# Mutating a minibinder against LutR

The target is LutR, an HTH-type transcriptional regulator from Flavobacteriaceae: MKTEILPKNENDALQKEIISKIRDYINYKNLEPGDKLPSERKLSESFEVSRSNVREAIQTLEYYGLLKSKPQSGTFVADIGSVALNGMITDILRLEKPDFKSLVETRILLELKTVRLAALRRTKEELKEIEEALEAYSKKVMNGEDAVQEDLLFHLAIAKASGNSTINTFMLTITPEIITNFAKYHVCDKNIAFIGIQEHRDIYEAIKNQDPQLAKEKMKVHFKMLYQYCYNIKD

The starting binder has 72 residues: RKKRISYSEFQAGFEAMKRQLVDIMTSDDDDDDDDDDEVELLDDLLDNPNSALYRVQFEIFLKAVEEYERNQ

Backbone model:
């Protein structure tokens, strides 16, 4: 929720505190989708704040779809995963843009490792998947179409081919944040995307030839262009 | 579910997961000498609660705790 934020006033600090305490309660009690929160009165007593402050915080979380109030029945955790719930509440509490620099840095660190491992460990089938993702990306770019998803599929195919489930899980988990931020900052400008075709091909060829050092070097080149572009972006 | 992780157990597990990630990222197998700047950046990101890497690690760890508690 980056294009529309709630009004800011002196009440914002108190609302953030109450929302943070609700998140902590959900995590501490391990509440699952459909589980019931304590009443507004009970939360007011526990948090030592007014009932109207608790109600406002609950309404904010309802507005974002994180809680559901049922008349005469109470307030319940919405039907979303607890990890997604926690992440979305954290974003609301910050009221700031995501840390885009750290997102790019995180992606670079993970992918410099996955690309080396993919070159060392890829199967023939995994190599074919990387090639298919390269071709899908190239087609979108050559047609002047948005290729953000196809770019991510290429990088995710490499992560799968790394043979390391931990790094792959990190890549899959960060992907929604990458999509949101790349769309916001227009990272896939068409001019940059044409340069990206050759960069993607160079990475693929290094993996195909099972050359982990060259694969890392080509990925560094690819990320250098992205990194420089991201640092020159004006809101 | 018969047992929930205490907060101190949660903190210890989170630190253990951090160490495991560092071990994976700095593995001696196939490492080259050009990784010093990468290791420093990795440590900086893992120590900064506002970084994307810290947030992703937290999300992954929380899910693992939920699955562990569900299977008890």
């Amino acid at each position: 929720m980056k294009t529309e934020i709630l009004p800011k006033n002196e009440n914002d600090a108190l609302q953030k505190e109450i929302i943070s305490k609700i998140r902590d309660y959900i995590n501490y009690k391990n509440l699952e989708p459909g589980d019931k929160l304590p009443s507004e009165r009970k939360l007011s007593e526990s948090f030592e704040v007014s009932r109207s402050n608790v109600r406002e915080a609950i309404q904010t979380l309802e507005y974002y779809g994180l809680l559901k109030s049922k008349p005469q029945s109470g307030t319940f955790v919405a039907d979303i995963g607890s990890v997604a719930l926690n992440g979305m509440i954290t974003d609301i509490l910050r009221l700031e843009k995501p840390d885009f620099k750290s997102l790019v840095e995180t992606r670079i660190l993970l992918e410099l490792k996955t690309v080396r491992l993919a070159a060392l460990r890829r199967t023939k089938e995994e190599l074919k998947e990387i090639e298919e993702a390269l071709e899908a990306y190239s087609k979108k770019v050559m047609n002047g179409e948005d290729a953000v998803q196809e770019d991510l599929l290429f990088h995710l195919a490499i992560a799968k081919a790394s043979g390391n489930s931990t790094i792959n899980t990190f890549m899959l988990t960060i992907t929604p944040e990458i999509i949101t931020n790349f769309a916001k900052y227009h990272v896939c400008d068409k001019n940059i995307a044409f340069i990206g075709i050759q960069e993607h091909r160079d990475i693929y060829e290094a993996i195909k030839n099972q050359d982990p050092q060259l694969a890392k070097e080509k990925m560094k080149v690819h990320f250098k262009m992205l990194y420089q572009y991201c640092y020159n972006i004006k809101d | 579910r018969k047992k929930r992780i205490s907060y101190s157990e949660f903190q210890a597990g989170f630190e253990a997961m951090k160490r495991q990630l560092v071990d994976i990222m700095t593995s001696d197998d196939d490492d080259d000498d050009d990784d010093d700047d990468e290791v420093e950046l990795l440590d900086d990101l893992l120590d900064n609660p506002n970084s994307a890497l810290y947030r992703v690690q937290f999300e992954i760890f929380l899910k693992a705790v939920e699955e562990y508690e569900r299977n008890q």

The site is mostly helical, with exposed hydrophobic side chains bordered by charges. Binder helix 1 lays L21, I24 and M25 across a patch that includes target L110, I167 and F170. Helix 2 covers target E105 and L109, while helix 3 runs from target S102 and T106 to F170 and T173.

All structures and binding outcomes here are computed, not measured. Each trial mutates the best design so far, the current lead.

## Trial 1: M25I, D30S, E38M, L42Y

With M25I, D30S, E38M and L42Y, predicted binding moves sharply downward. Binder M25 lies against target L109, L110, K113 and I167, whereas the shorter, branched isoleucine only grazes L109 and K113. S30 loses a backbone hydrogen bond to target R116, and M38 cannot keep the salt bridge to target K216. Y42 still meets target L109, so the other three are likelier causes.

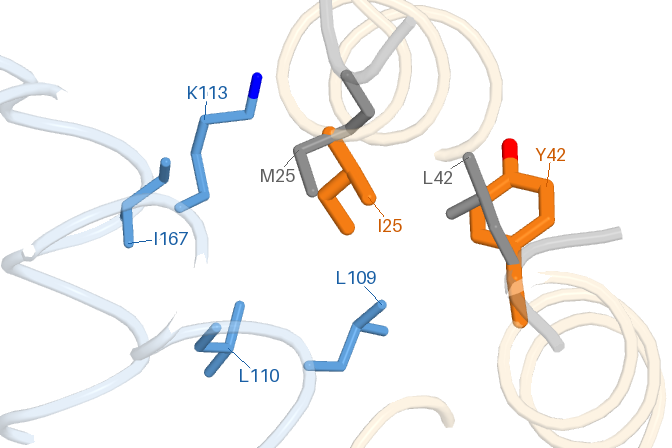
M25I and L42Y near target L109, L110, K113 and I167, with old side chains gray, new ones orange and target residues blue. These views use one predicted model apiece and draw its polar contacts as dashes; the text follows the consensus of the predictions, so the two can differ.

## Trial 2: L41Y, K63E, E66K

Under L41Y, K63E and E66K, modelled binding is worse. Binder L41 rests on target E105 and L109; tyrosine holds neither, and binder L45 also leaves E105. Position 63 stays out of contact. K66 reaches target Y64 and G65, apparently too little to offset the loosening of helix 2.

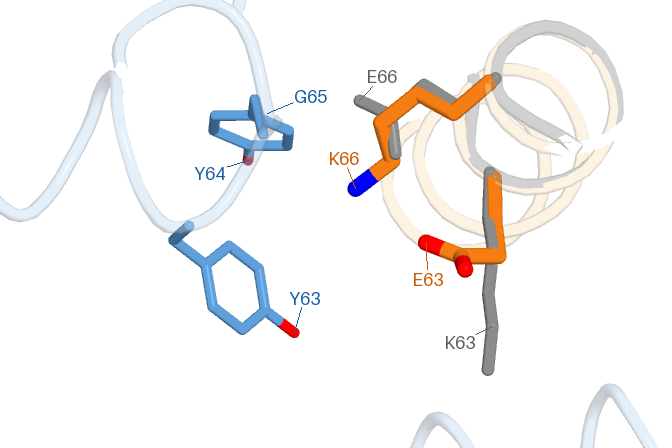
E66K and K63E with target Y63, Y64 and G65, the old binder laid onto the new pose.

## Trial 3: D32N, L41F, L45I

All told, the D32N, L41F, L45I variant is predicted to bind more weakly. F41 and I45 lose the leucines' contacts with target E105, and both F41 and the unchanged L42 come away from target L109. Position 32 has no stable partner either way. These replacements in helix 2 are still hydrophobic, which suggests that shape matters here.

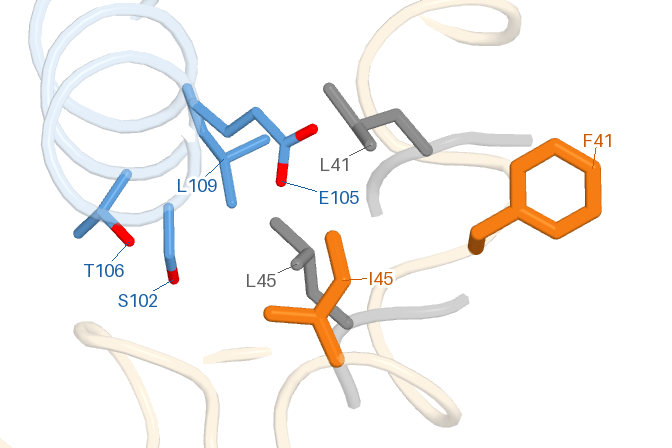
L45I and L41F beside target S102, E105, T106 and L109.

## Trial 4: I5V, S27E, D29N, L62T

Engineered into the current lead, I5V, S27E, D29N and L62T tighten predicted binding. V5 gains a backbone hydrogen bond to target S82, and E27 makes one to target K113, which serine only brushed. N29 stays at the fringe of K113, and T62 just reaches target V83. Because the new bonds use the binder's main chain, the gain may reflect how the loops sit. All four mutations are carried forward.

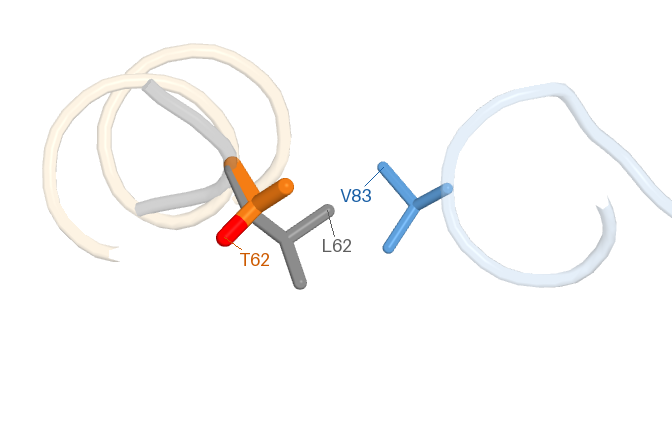
L62T near target V83, the old binder laid onto the new pose.

## Trial 5: Y7F, Q20E, E27F, L42R

The Y7F, Q20E, E27F, L42R variant is expected to bind less strongly than the current lead. Lacking the hydroxyl, F7 loses the hydrogen bond to the backbone of target A78 and shifts toward target I26 and L31. R42 trades packing on target L109 for a salt bridge to target E105, and binder E38 leaves L109 too. F27 keeps the backbone bond to target K113, and E20 adds a hydrogen bond to target T166. The new polar contacts seem not to repay the losses.

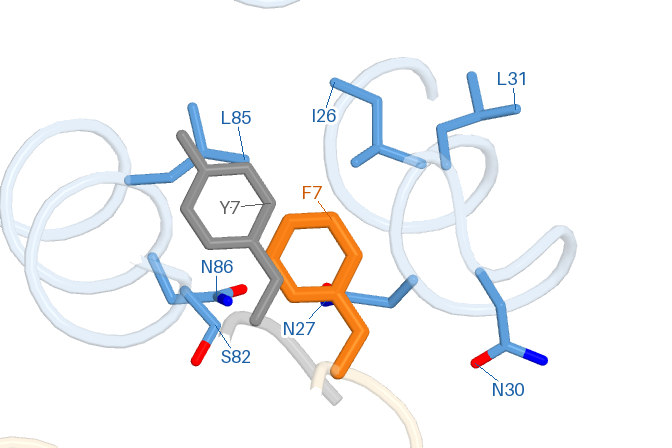
Y7F among target I26, L31, S82 and L85.

## Trial 6: F10M, I24V, A52N

In the model, the F10M, I24V, A52N variant engages the target far less strongly than the current lead does. M10 exchanges target S82, V83 and N86 for L85, and V24 exchanges target T166 for N164. N52 gains hydrogen bonds to target S102, L103 and E177 but leaves P98. Stripping water from an amide may cost more than those bonds return, though its effect is not isolated.

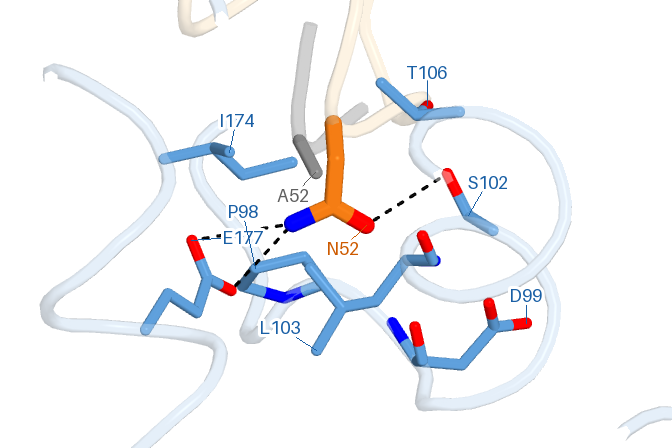
A52N beside target P98, S102, L103 and E177.

## Trial 7: R55K, E59D, E66R

With R55K, E59D and E66R, predicted binding shows no clear movement. K55 gives up arginine's hydrogen bond to the backbone of target E96 and rests on target P98. D59 leaves target T173 to hydrogen-bond with Y63 and Y64, while R66 moves from target V83 to G65. The exchanges appear to cancel, and none is kept.

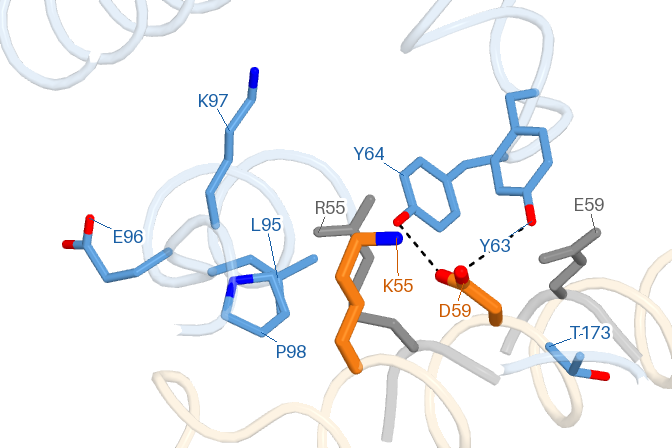
R55K and E59D with target Y63, Y64, E96, P98 and T173.

## Trial 8: D32I, E38R, L45W, L53Y

Under D32I, E38R, L45W and L53Y, computed binding is far worse. No reliable complex emerges, so only the old contacts offer clues. Binder E38 pairs with target K216, which arginine would repel. L45 lies on target E105 and L53 on target T106 and F170, where large rings may not fit. D32 is peripheral.

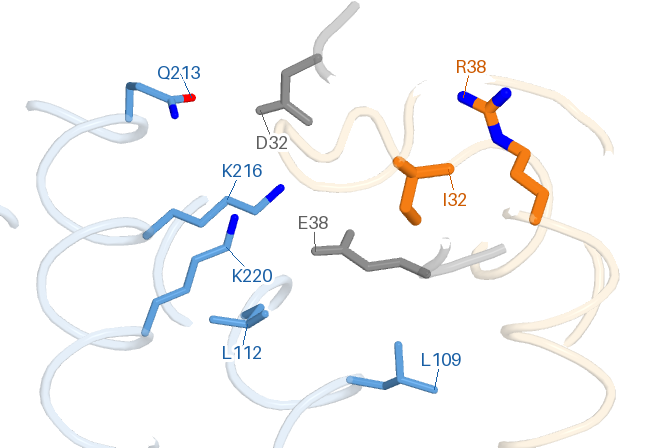
E38R and D32I near target L109, Q213 and K216, the variant laid onto the earlier pose.

## Trial 9: E38T, L53F, E59D

Overall, the E38T, L53F, E59D variant is predicted to bind much more weakly, and its placement is uncertain. Threonine lacks the charge that pairs binder E38 with target K216, and phenylalanine may crowd target T106 and F170. E59D was tolerated in trial 7, so suspicion falls on the other two.

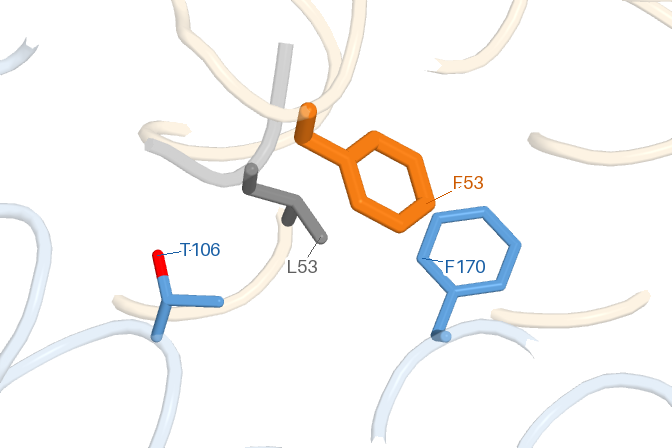
L53F against target T106 and F170, the variant laid onto the earlier pose.

## Trial 10: R4K, E27S, D30E, S51R

Built into the current lead, R4K, E27S, D30E and S51R greatly loosen predicted binding, leaving no trustworthy arrangement. In the lead, R4 pairs with target D79 and the E27 backbone bonds to target K113, while D30 and S51 make only glancing contact. Arginine at 51 might be too bulky just before helix 3, but the contacts do not explain so large a fall.

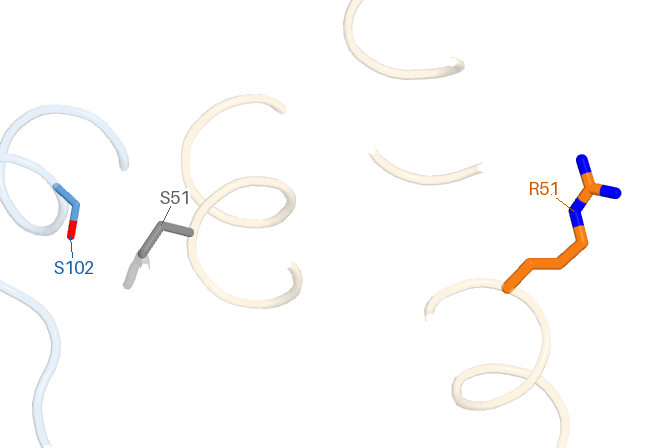
S51R next to target S102, the variant laid onto the earlier pose.

## Trial 11: F10N, D32I, R55S, T62P

The F10N, D32I, R55S, T62P variant is expected to bind far less strongly than the current lead, and cannot be placed with confidence. It removes the ring that covers target S82, V83 and N86, and the arginine that reaches target E96. Binder positions 32 and 62 hardly meet the target, but proline lacks a backbone NH and could disrupt helix 3.

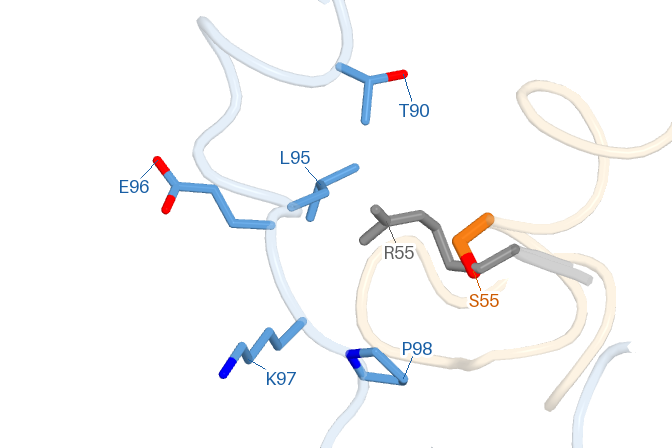
R55S near target L95, E96 and P98, the variant laid onto the earlier pose.

## Trial 12: F10Y, L45W, A52I, L53A

As modelled, the F10Y, L45W, A52I, L53A variant engages the target much less strongly than the current lead does, with no dependable binding mode. Binder A52 sits close to target P98, S102 and L103, where isoleucine may clash, while alanine at 53 would remove much of the packing on target T106 and F170. The larger residues at 10 and 45 could also contribute.

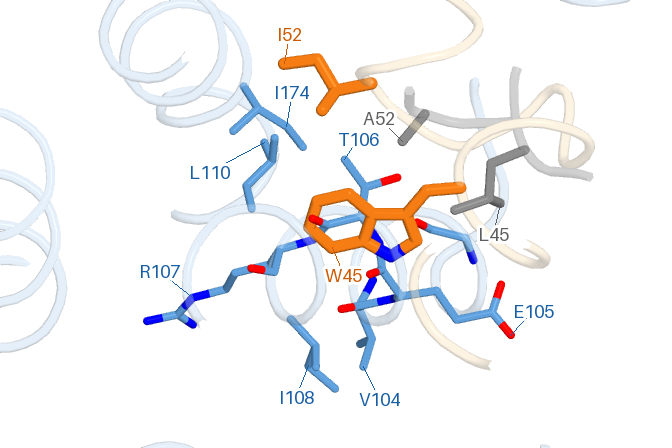
A52I and L45W by target S102, E105 and T106, the variant laid onto the earlier pose.

## Trial 13: V56A, Q57A, E59K

With V56A, Q57A and E59K, predicted binding moves upward. Both alanines still touch target F170, and A56 keeps target T173 while losing I174. K59 leaves T173 to lie against target Y63 and Y64, whose rings suit lysine's long, positively tipped chain. Elsewhere, binder Y7 and F58 gain target D91, and R55 gains target L95. Smaller side chains may let helix 3 settle differently, but no single mutation can take the credit. All three are carried forward.

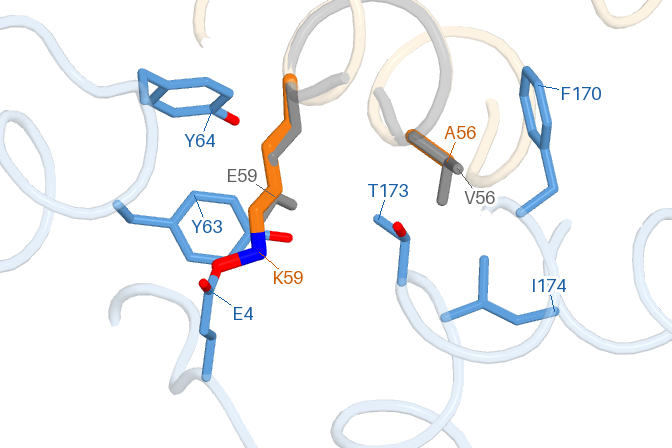
V56A and E59K with target Y63, Y64, F170 and T173, the old binder laid onto the new pose.

## Trial 14: F10Y, D28V, L41Y, A52G

Under F10Y, D28V, L41Y and A52G, predicted binding is far worse. Y41 only skims target E105, and helix 2 lets go more widely: binder E38 loses target L109 and K216, and L45 loses E105. G52 keeps its backbone bond to target S102 but has no methyl for target L103. V28 drops a faint contact with target R116. A hydrogen bond from Y10 to target D91 and new salt bridges elsewhere do not appear to compensate.

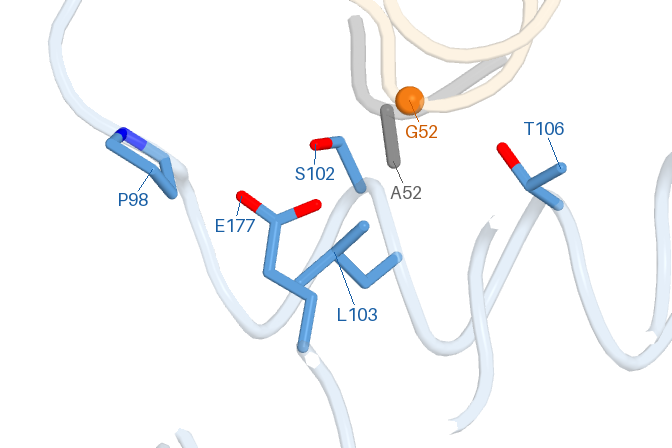
A52G beside target P98, S102, L103 and T106.

## Trial 15: L41K, F58L, K59D, T62L

On balance, the L41K, F58L, K59D, T62L variant is predicted to bind about as well as the current lead. Unlike the aromatics, flexible K41 preserves the packing on target E105 and L109, and adds a salt bridge to E105. The pose shifts: L58 leaves target Y64, D91 and I92 for T90, and D59 loses target Y63 and Y64. L62 swaps a hydrogen bond to the target Y64 backbone for packing on V83, N86 and G87. Gains and losses seem to balance, and the lead stays.

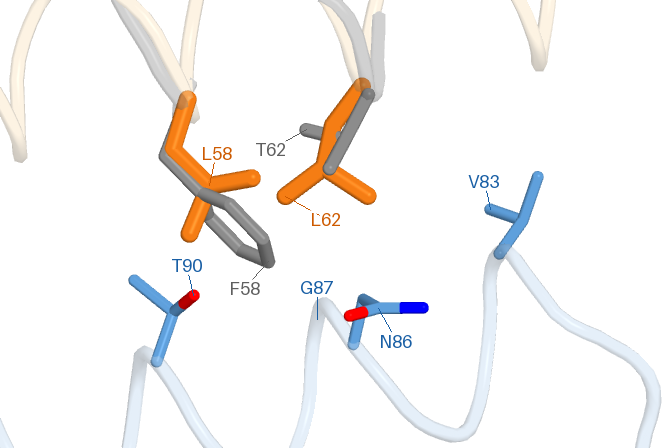
F58L and T62L near target V83, N86, G87 and T90, the old binder laid onto the new pose.

## The final design

The best design by predicted binding comes from trial 13, and carries I5V, S27E, D29N, V56A, Q57A, E59K and L62T: RKKRVSYSEFQAGFEAMKRQLVDIMTEDNDDDDDDDDEVELLDDLLDNPNSALYRAAFKIFTKAVEEYERNQ

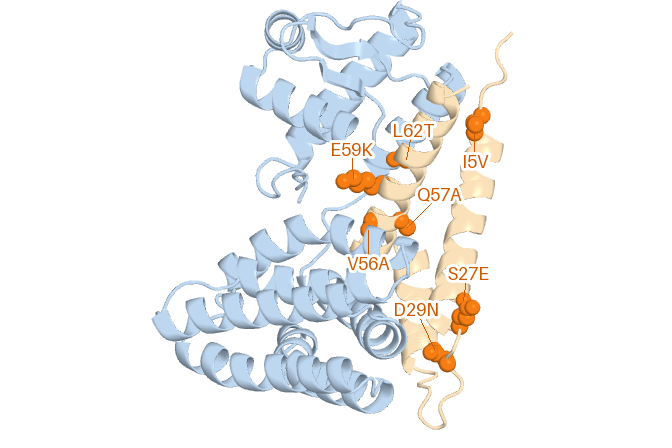
The whole final complex, with the target pale blue, the binder pale orange and side chains that differ from the start as orange spheres.

## What this target wants

Since mutations always came in groups, these preferences are inferences. The predictions favor a close-fitting hydrophobic core: binder L21, L53 and I60 around target F170, and I24 and M25 on target I167. In helix 3, they favor alanine at 52, leucine at 53, and alanines at 56 and 57 combined with a lysine at 59 facing target Y63 and Y64.

In helix 2, they favor leucines at 41, 42 and 45 over target E105 and L109, with lysine apparently tolerated at 41, and glutamate at 38 opposite target K216. Around the edge, they favor keeping binder Y7 and F10 on target D91 and M88, R4 by target D79, and the backbone bond from E27 to target K113.

They disfavor aromatic rings at binder 41 and 53, replacing A52 or F10, removing the charge at 38, and probably proline within helix 3. Extra hydrogen bonds and salt bridges appear repeatedly in variants predicted to be weaker, so they look like a poor trade for lost packing.